# Shaping a minibinder against a polyhydroxyalkanoic acid system protein

Our target is a polyhydroxyalkanoic acid system protein from Hymenobacteraceae.

Here is its sequence: MAKTLQYEGIKPEAFDQMKSKLKSFGLDLRENSGGFSEKGVSGKYNYSPENESLVLDELSVGFPASMMLSLDSLQQRMTEIVVQYGGRPKQ

And here is the starting minibinder: DPMTEAELEQKIANLGDFLVFLEELLGNLKKYVARKKAEIIRKGENVGKNLKKLRKQFKIGRQFLKKEKKKARKRRAELIKELKKVRAQ

The two are predicted to dock like this:
């Protein structure tokens, strides 16, 4: 099941720090936009420095990650990280 | 470019957080396997075959977490060495 997450208020410096933390967790986001597929966690992302916004689209958790991580848990963890660096969910 | 003291400290802390997260994932894996085992037994269809598949999945998940933990510990140890060098300058 695919999911879209939207965040705002993420300054460019904060996004750089978020990329570093996500890389430590195994998600390598090298550019402002692209795709990722690691160990069953996949999706697409687009960061707009002008709008200070991040969109995660087509999020999916498959095997082997699905045995230990739900889409809801992934969403909660991503939101926690975004908030840690000054951002917020977009409603 | 070489990392600053602050950058090294942040990366070390992030890897520590990741190691804690991997322990949570191990707990979740155990819960998943227990739930699937109960479901297989309740359905009563191909129980032996399905339990064998479940044991293989558990082994895969456990090995995955072990490898991730080993990589994170190794990387963290390397960064700690680098931090000591930077602090000694």
């Amino acid at each position: 099941m695919a999911k879209t997450l939207q965040y705002e208020g993420i300054k460019p410096e904060a996004f750089d720090q978020m990329k570093s933390k996500l890389k430590s967790f195994g998600l390598d986001l090298r550019e402002n936009s692209g795709g990722f597929s690691e160990k069953g966690v996949s999706g697409k992302y687009n960061y707009s420095p002008e709008n200070e916004s991040l969109v995660l689209d087509e999020l999916s958790v498959g095997f082997p990650a699905s045995m230990m991580l739900s889409l809801d848990s992934l969403q909660q963890r991503m939101t926690e990280i975004v908030v840690q660096y000054g951002g917020r969910p977009k409603q | 470019d070489p990392m600053t003291e602050a950058e090294l400290e942040q990366k070390i802390a992030n890897l520590g957080d990741f190691l804690v997260f991997l322990e949570e994932l191990l707990g979740n894996l155990k819960k998943y396997v227990a739930r699937k085992k109960a479901e297989i037994i309740r359905k009563g269809e191909n129980v032996g075959k399905n339990l064998k598949k479940l044991r293989k999945q558990f082994k895969i998940g456990r090995q995955f977490l072990k490898k991730e933990k080993k990589k994170a510990r190794k990387r963290r140890a390397e960064l700690i060495k680098e931090l000591k060098k930077v602090r000694a300058q």

Nothing here comes from a measurement; every structure and every outcome is a computed prediction.

## 1. Phe18→Ala

Let's talk about Phe18→Ala, in the binder's first helix. It is predicted to help binding to the target. The original ring rests against the target's Phe25, and alanine, with just a methyl group, still reaches that residue. Perhaps the ring is more bulk than this spot comfortably takes.

The second helix changes too: binder Glu68 loses its salt bridge to target Lys39, while binder Lys71 no longer sits near that same positive charge. So the benefit need not be purely local. We keep Ala18, and this mutant becomes the running best.

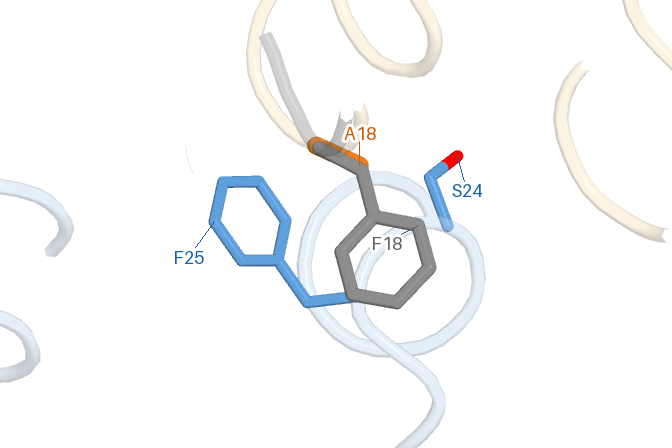
Phe18→Ala beside target Ser24 and Phe25, with the old side chain in gray, the new one in orange and the target's residues in blue. Here and below, any dashes link polar atoms that lie close in one sampled model; the description keeps to bonds found in a majority of the models.

## 2. Asp17→Asn and Glu24→Tyr

Asp17→Asn together with Glu24→Tyr greatly weakens predicted binding. Both first-helix acids form salt bridges: Asp17 with target Lys21, and Glu24 with target Arg77. Asp17 also touches the target's Phe25. The replacements are neutral, and the mutant cannot be placed reliably on the target. Losing the charge pairing is a likely cause, though we can't say which substitution matters more. Both acids stay.

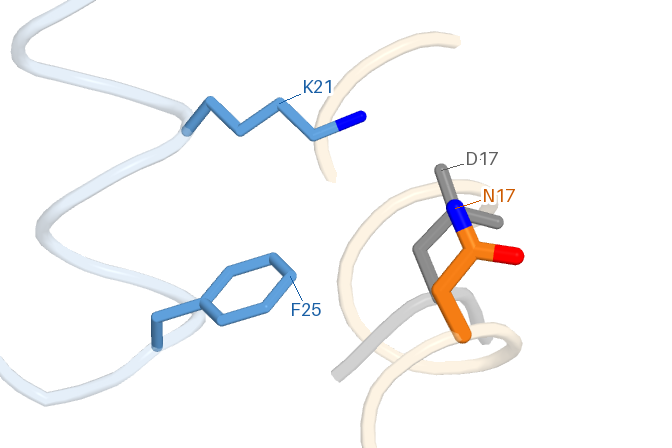
Asp17→Asn near target Lys21 and Phe25, with the mutant overlaid on the earlier design's pose.

## 3. Leu29→Lys and Ile60→Leu

The binder is altered by Leu29→Lys and Ile60→Leu, and its modelled grip is thereby loosened drastically. In the running best, Leu29 on the first helix lies against target Met67 and Met68, while Ile60 on the second meets Phe63 in a target loop. We get no trustworthy arrangement for the mutant. I suspect the charge placed beside greasy methionines, although the altered branching at position 60 could contribute. We keep neither.

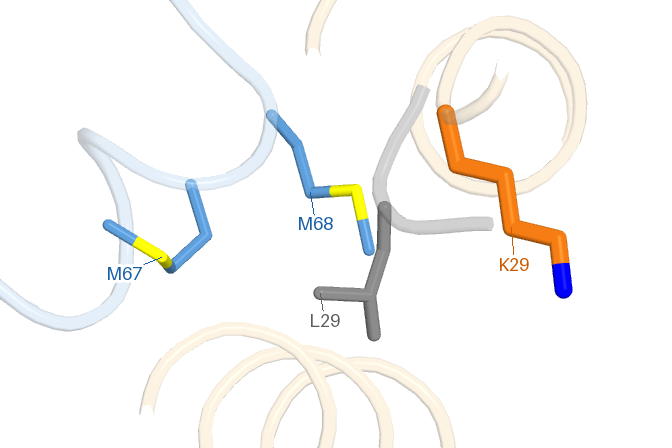
Leu29→Lys next to the target's Met67 and Met68.

## 4. Asn14→Gln and Leu15→Ile

With Asn14→Gln and Leu15→Ile, this binder is predicted to grip the target far worse. These first-helix neighbors lean on a target helix, Asn14 against its Lys21 and Leu15 against its Ser24. The substitutions sound mild: glutamine adds a methylene, and isoleucine moves a branch closer to the backbone. Yet no convincing binding mode emerges, so we have no new contacts to explain the loss. The running best stands.

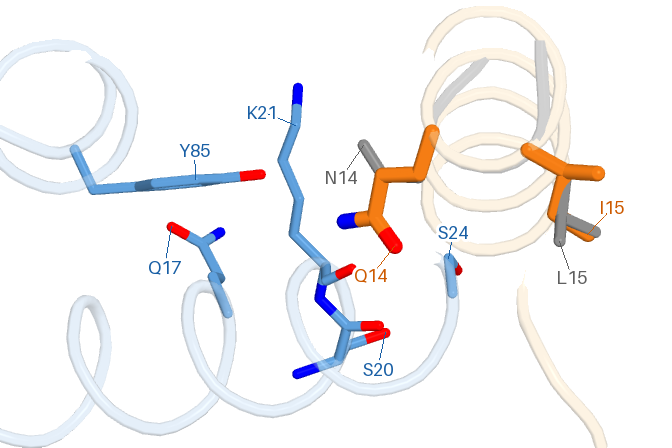
Asn14→Gln and Leu15→Ile superimposed on the earlier design's pose, near target Ser20, Lys21, Ser24 and Tyr85.

## 5. Phe21→His and Leu65→Ile

One would expect the mutant with Phe21→His and Leu65→Ile to bind more weakly than the running best. Phe21, on the first helix, sits against target Phe25 and Arg77. Histidine keeps those partners and adds a hydrogen bond to the arginine. On the second helix, isoleucine touches target Met68 as leucine does.

Notice that an added hydrogen bond doesn't guarantee a gain. The smaller, more polar ring may cover this surface less well, or isoleucine may fit less snugly. We set both aside.

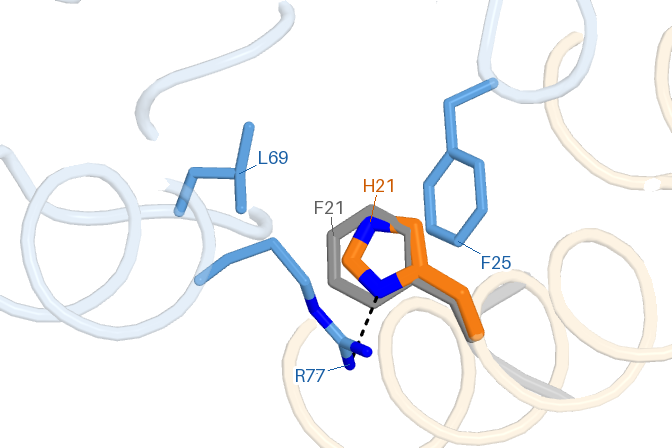
Phe21→His among the target's Phe25, Leu69 and Arg77.

## 6. Phe21→Ile and Tyr32→Leu

Carrying Phe21→Ile and Tyr32→Leu, the modelled complex appears far less stable than with the running best. The first helix gives up the ring that meets target Phe25 and Arg77, and the ring that covers target Met67. Where the mutant would sit is uncertain. Since both replacements are hydrophobic, I infer that a broad, flat shape matters at one or both positions. The rings stay.

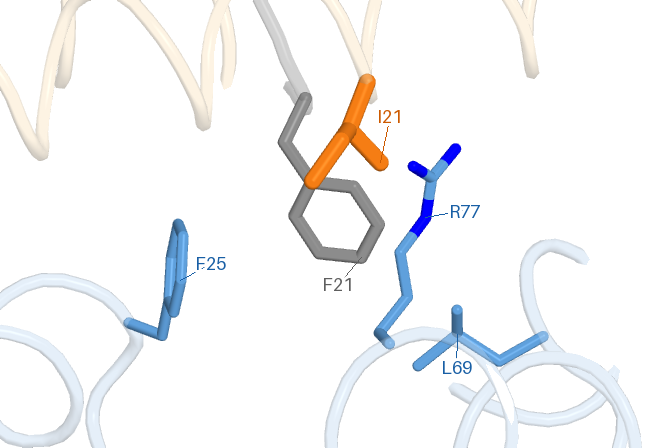
Phe21→Ile with target Phe25, Leu69 and Arg77 around it.

## 7. Leu29→Glu

Let's talk about Leu29→Glu. It is predicted to hurt binding severely. Leucine offers target Met67 and Met68 a nonpolar surface, and with glutamate there, the binder finds no dependable placement. Because this substitution comes alone, we can pin the loss on position 29. A carboxylate probably pays heavily to shed water beside the methionines, and the earlier lysine mutant fits the same dislike of charge. We retain leucine.

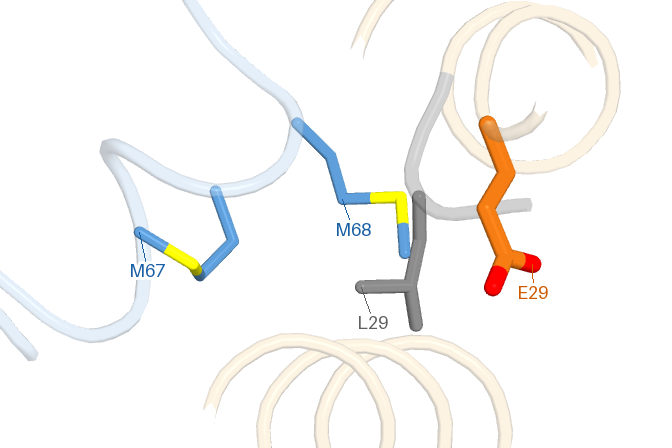
Leu29→Glu facing target Met67 and Met68.

## 8. Leu15→Phe and Leu29→Tyr

Leu15→Phe combined with Leu29→Tyr sharply weakens computed binding. These first-helix leucines touch separate patches, Leu15 at target Ser24 and Leu29 at target Met67 and Met68. The mutant's structure is too uncertain for us to read contacts from it. Larger, rigid rings may crowd either patch, and tyrosine also brings a polar hydroxyl toward the methionines. Neither goes forward.

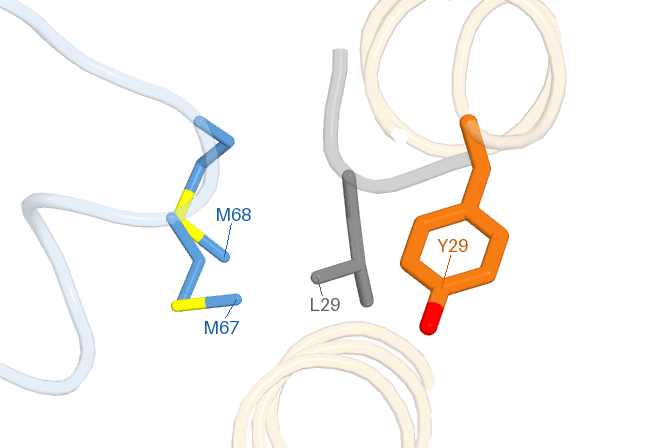
Leu29→Tyr alongside the target's Met67 and Met68.

## 9. Asn14→Gln

The binder is altered by Asn14→Gln alone. Its predicted grip is thereby loosened. Glutamine keeps asparagine's contact with target Lys21 and adds hydrogen bonds to target Ser20 and Tyr85. Meanwhile, binder Asp17 loses touch with target Phe25. Perhaps the new bonds, which compete with water, don't repay that lost packing.

The setback is smaller than when Leu15→Ile comes along, suggesting that isoleucine adds harm in that pair. We stay with Asn14.

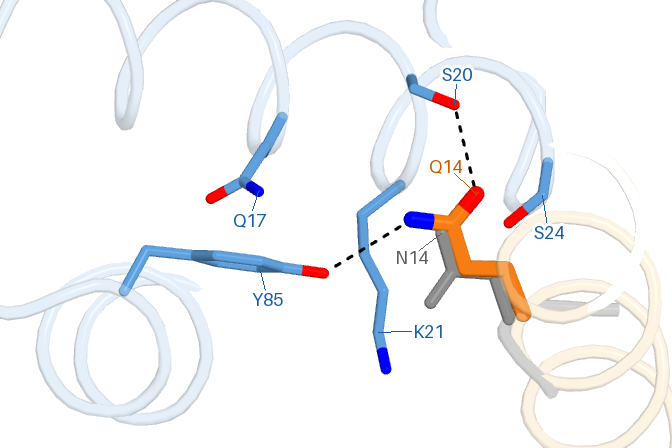
Asn14→Gln amid target Gln17, Ser20, Lys21, Ser24 and Tyr85.

## 10. Ala18→Gly and Leu25→Arg

With Ala18→Gly and Leu25→Arg, the binder is expected to hold the target much less well. On the first helix, Ala18 touches target Phe25, and Leu25 nestles against target Met68 and Leu69. No well-defined complex is predicted after the change. Glycine removes the methyl group and tends to destabilize helices, while arginine brings charge to an oily patch. Either could be responsible, and both are dropped.

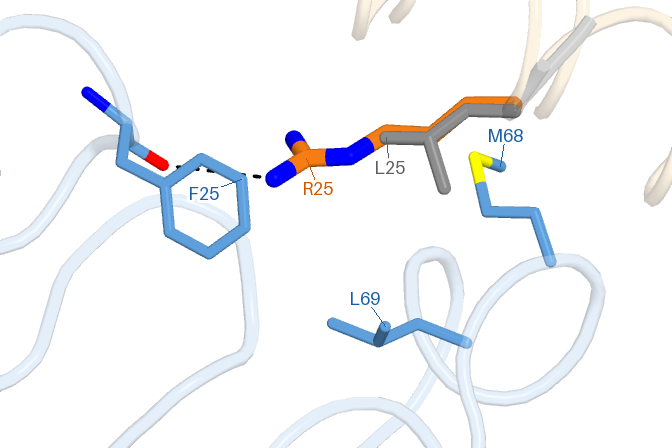
Leu25→Arg near the target's Phe25, Met68 and Leu69.

## 11. Gln57→Asp and Ala72→Arg

One would expect the mutant with Gln57→Asp and Ala72→Arg to bind more tightly than the running best. Both positions lie on the second helix. Aspartate keeps glutamine's contacts with target Phe63 and Met67. Ala72 has no consistent partner, but the much longer arginine donates a hydrogen bond to the backbone of target Ser24.

That new link is a tempting explanation, but neither substitution is tested alone. They join Ala18 in the new running best.

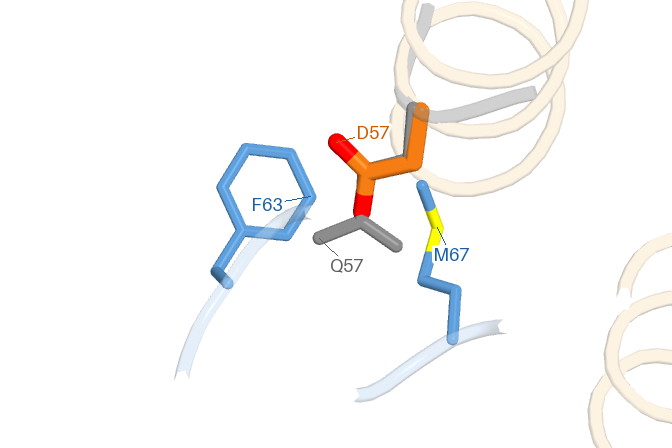
Gln57→Asp beside target Phe63 and Met67.

## 12. Phe21→Tyr and Phe64→Trp

Carrying Phe21→Tyr and Phe64→Trp, the predicted complex appears about as stable as with the running best. Tyrosine preserves the contacts with target Phe25 and Arg77, which fits a preference for a six-membered aromatic ring here. On the second helix, Phe64 lies along Lys39 in a target loop, and tryptophan reaches target Met68 as well. That extra reach brings the pair no clear advantage, so we adopt neither.

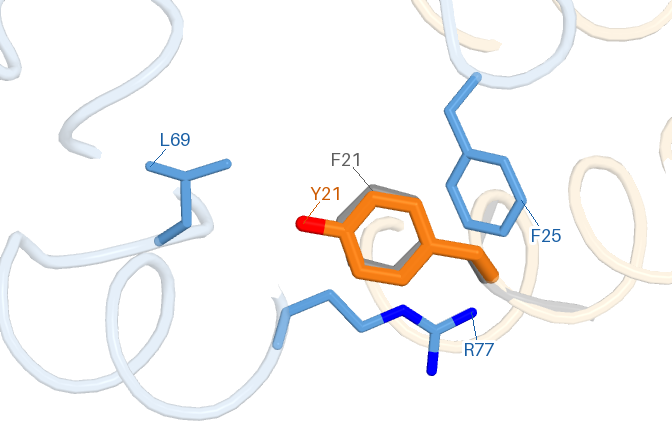
Phe21→Tyr shown with the target's Phe25, Leu69 and Arg77.

## 13. Glu24→Phe and Tyr32→Arg

Let's talk about Glu24→Phe with Tyr32→Arg. The pair hurts predicted binding. Glutamate's salt bridge to target Arg77 disappears, and phenylalanine finds no lasting contact in exchange. Arg32 still lies against target Met67 and adds a hydrogen bond to the backbone of target Ser66. Elsewhere, target Met68 gains contact with binder Phe64 but loses binder Leu29.

The missing salt bridge is a plausible cause, since the earlier mutant lacking Glu24 also suffers, though neither isolates it. The running best is unchanged.

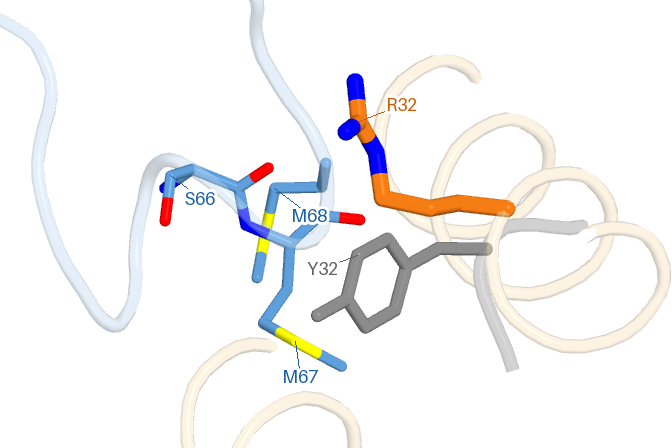
Tyr32→Arg next to target Ser66, Met67 and Met68.

## 14. Ala18→Tyr and Leu25→Tyr

Ala18→Tyr plus Leu25→Tyr weakens modelled binding by a wide margin. One substitution puts a ring back opposite target Phe25, where alanine has already outdone phenylalanine. The other replaces the leucine against target Met68 and Leu69 with something larger and more polar. Crowding seems likely, but without a credible structure for this complex, that remains an inference. We leave both behind.

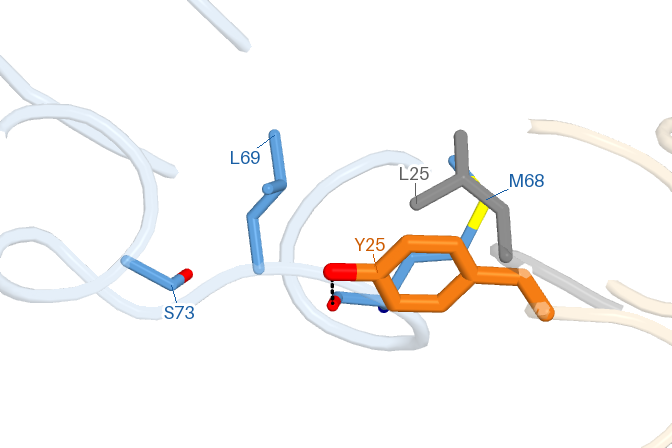
Leu25→Tyr by the target's Met68, Leu69 and Ser73.

## 15. Lys30→Tyr

The binder is altered by Lys30→Tyr, and its computed grip stays about as it was. Neither side chain engages the target consistently. Remember that a helix turns roughly a hundred degrees per residue, so the immediate neighbor of the binder's sensitive Leu29 can point somewhere quite different. Lys30 remains.

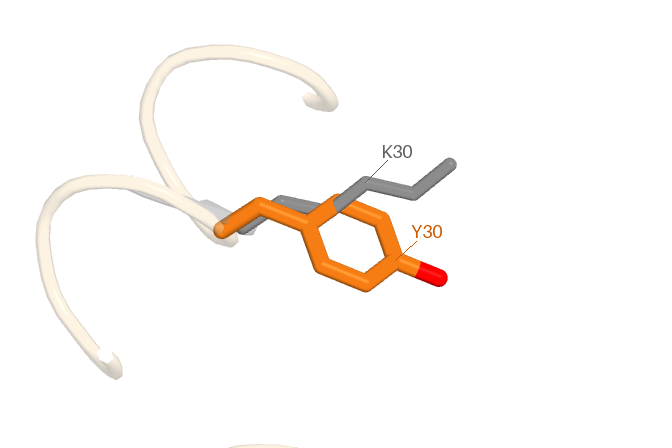
Lys30→Tyr on the binder, with no target residue near enough to draw.

## 16. Gly61→Met and Phe64→Tyr

With Gly61→Met and Phe64→Tyr, this binder is predicted to grip the target about the same. Gly61, on the second helix, only grazes target Met67 and Met68, whereas methionine settles against target Pro64 and Met68. Tyrosine keeps phenylalanine's contact with target Lys39.

But binder Leu29 parts from target Met68, and binder Ile60 from target Phe63. It looks as though packing gained in one place is paid for in another. We carry neither forward.

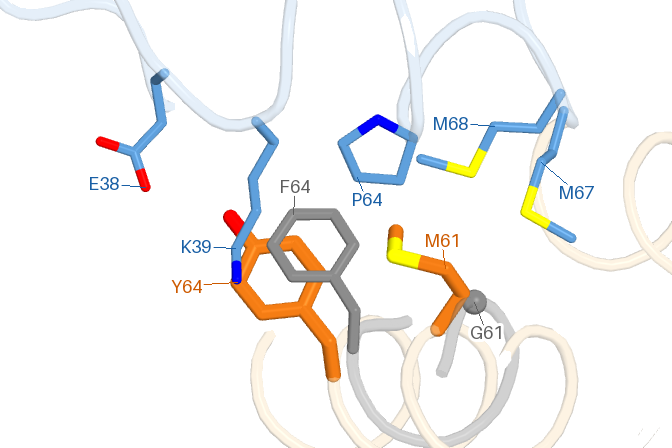
Gly61→Met and Phe64→Tyr with target Glu38, Lys39, Pro64, Met67 and Met68.

## 17. Lys11→Asn

One would expect the Lys11→Asn mutant to bind about as tightly as the running best. Early in the first helix, lysine just brushes target Ser20, and asparagine forms a hydrogen bond with it. Both partners could bond to water instead, which may be why so little changes. We keep the lysine.

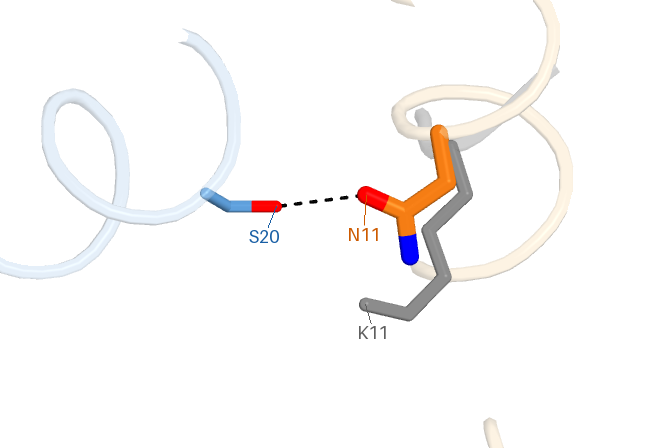
Lys11→Asn opposite the target's Ser20.

## 18. Lys36→Met and Phe64→Met

Carrying Lys36→Met and Phe64→Met, the modelled complex appears more stable than with the running best. Position 36, on the first helix, has no persistent target contact before or after. At position 64, phenylalanine meets target Lys39, while methionine also reaches target Pro64 and Met68. Binder Glu68 now lies against target Lys39 and recovers its salt bridge.

A flexible chain may follow this surface better than the rings tried here, though we can't exclude a contribution from Met36. Both substitutions enter the running best.

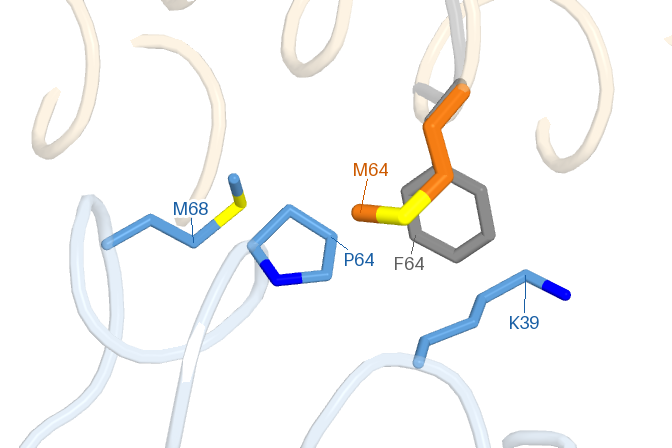
Phe64→Met among target Lys39, Pro64 and Met68.

## 19. Phe21→Asp and Leu25→Phe

Let's talk about Phe21→Asp and Leu25→Phe. Together they are predicted to hurt binding badly. You might imagine aspartate pairing with target Arg77, but it removes the ring that covers both that arginine and target Phe25. Phenylalanine, meanwhile, may be too bulky for leucine's place against target Met68 and Leu69. The mutant's position on the target is unresolved, and we can't separate the two effects. We keep neither.

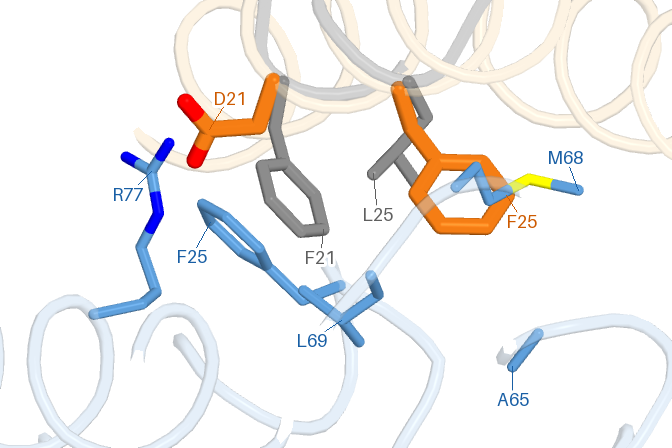
Phe21→Asp and Leu25→Phe laid onto the earlier design's pose, near target Phe25, Met68, Leu69 and Arg77.

## What this target wants from a binder

The best design overall is mutant 18, which carries Phe18→Ala, Lys36→Met, Gln57→Asp, Phe64→Met and Ala72→Arg. It is predicted to bind far better than the starting design, and its interface is modelled with confidence.

Here is its sequence: DPMTEAELEQKIANLGDALVFLEELLGNLKKYVARMKAEIIRKGENVGKNLKKLRKDFKIGRQMLKKEKKKRRKRRAELIKELKKVRAQ

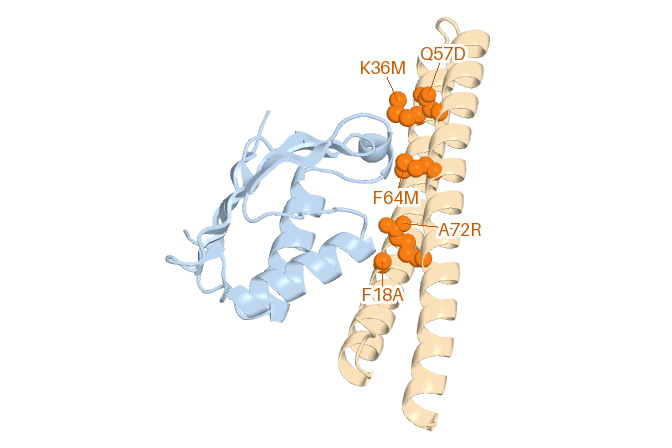
The whole final complex, with the target in pale blue, the binder in pale orange and the side chains that differ from the start as orange spheres.

So what do the predictions favor? Along the binder's first helix, they favor closely fitted nonpolar side chains. That means a small alanine at 18 against target Phe25, phenylalanine or perhaps tyrosine at 21, and leucines at 25 and 29 against the target's Met67, Met68 and Leu69 patch. Binder Tyr32 covers target Met67, while Asn14 and Leu15 are best left as they are.

Around that core, the favored design pairs binder Asp17, Glu24 and Glu68 with target Lys21, Arg77 and Lys39, respectively. It also hydrogen-bonds to the target's backbone, from binder Asn28 to target Met68 and from binder Arg72 to target Ser24 and Phe25. On the second helix, Asp57, Ile60, a flexible Met64 and Leu65 complete the packing. Many of these preferences rest on paired substitutions or on contacts alone, so hold them loosely.

Finally, the predictions argue against charge or bulky rings at binder positions 25 and 29, against losing the ring at 21, and against stripping away the first helix's salt bridges. They give little reason to chase an extra hydrogen bond at the expense of packing that already fits.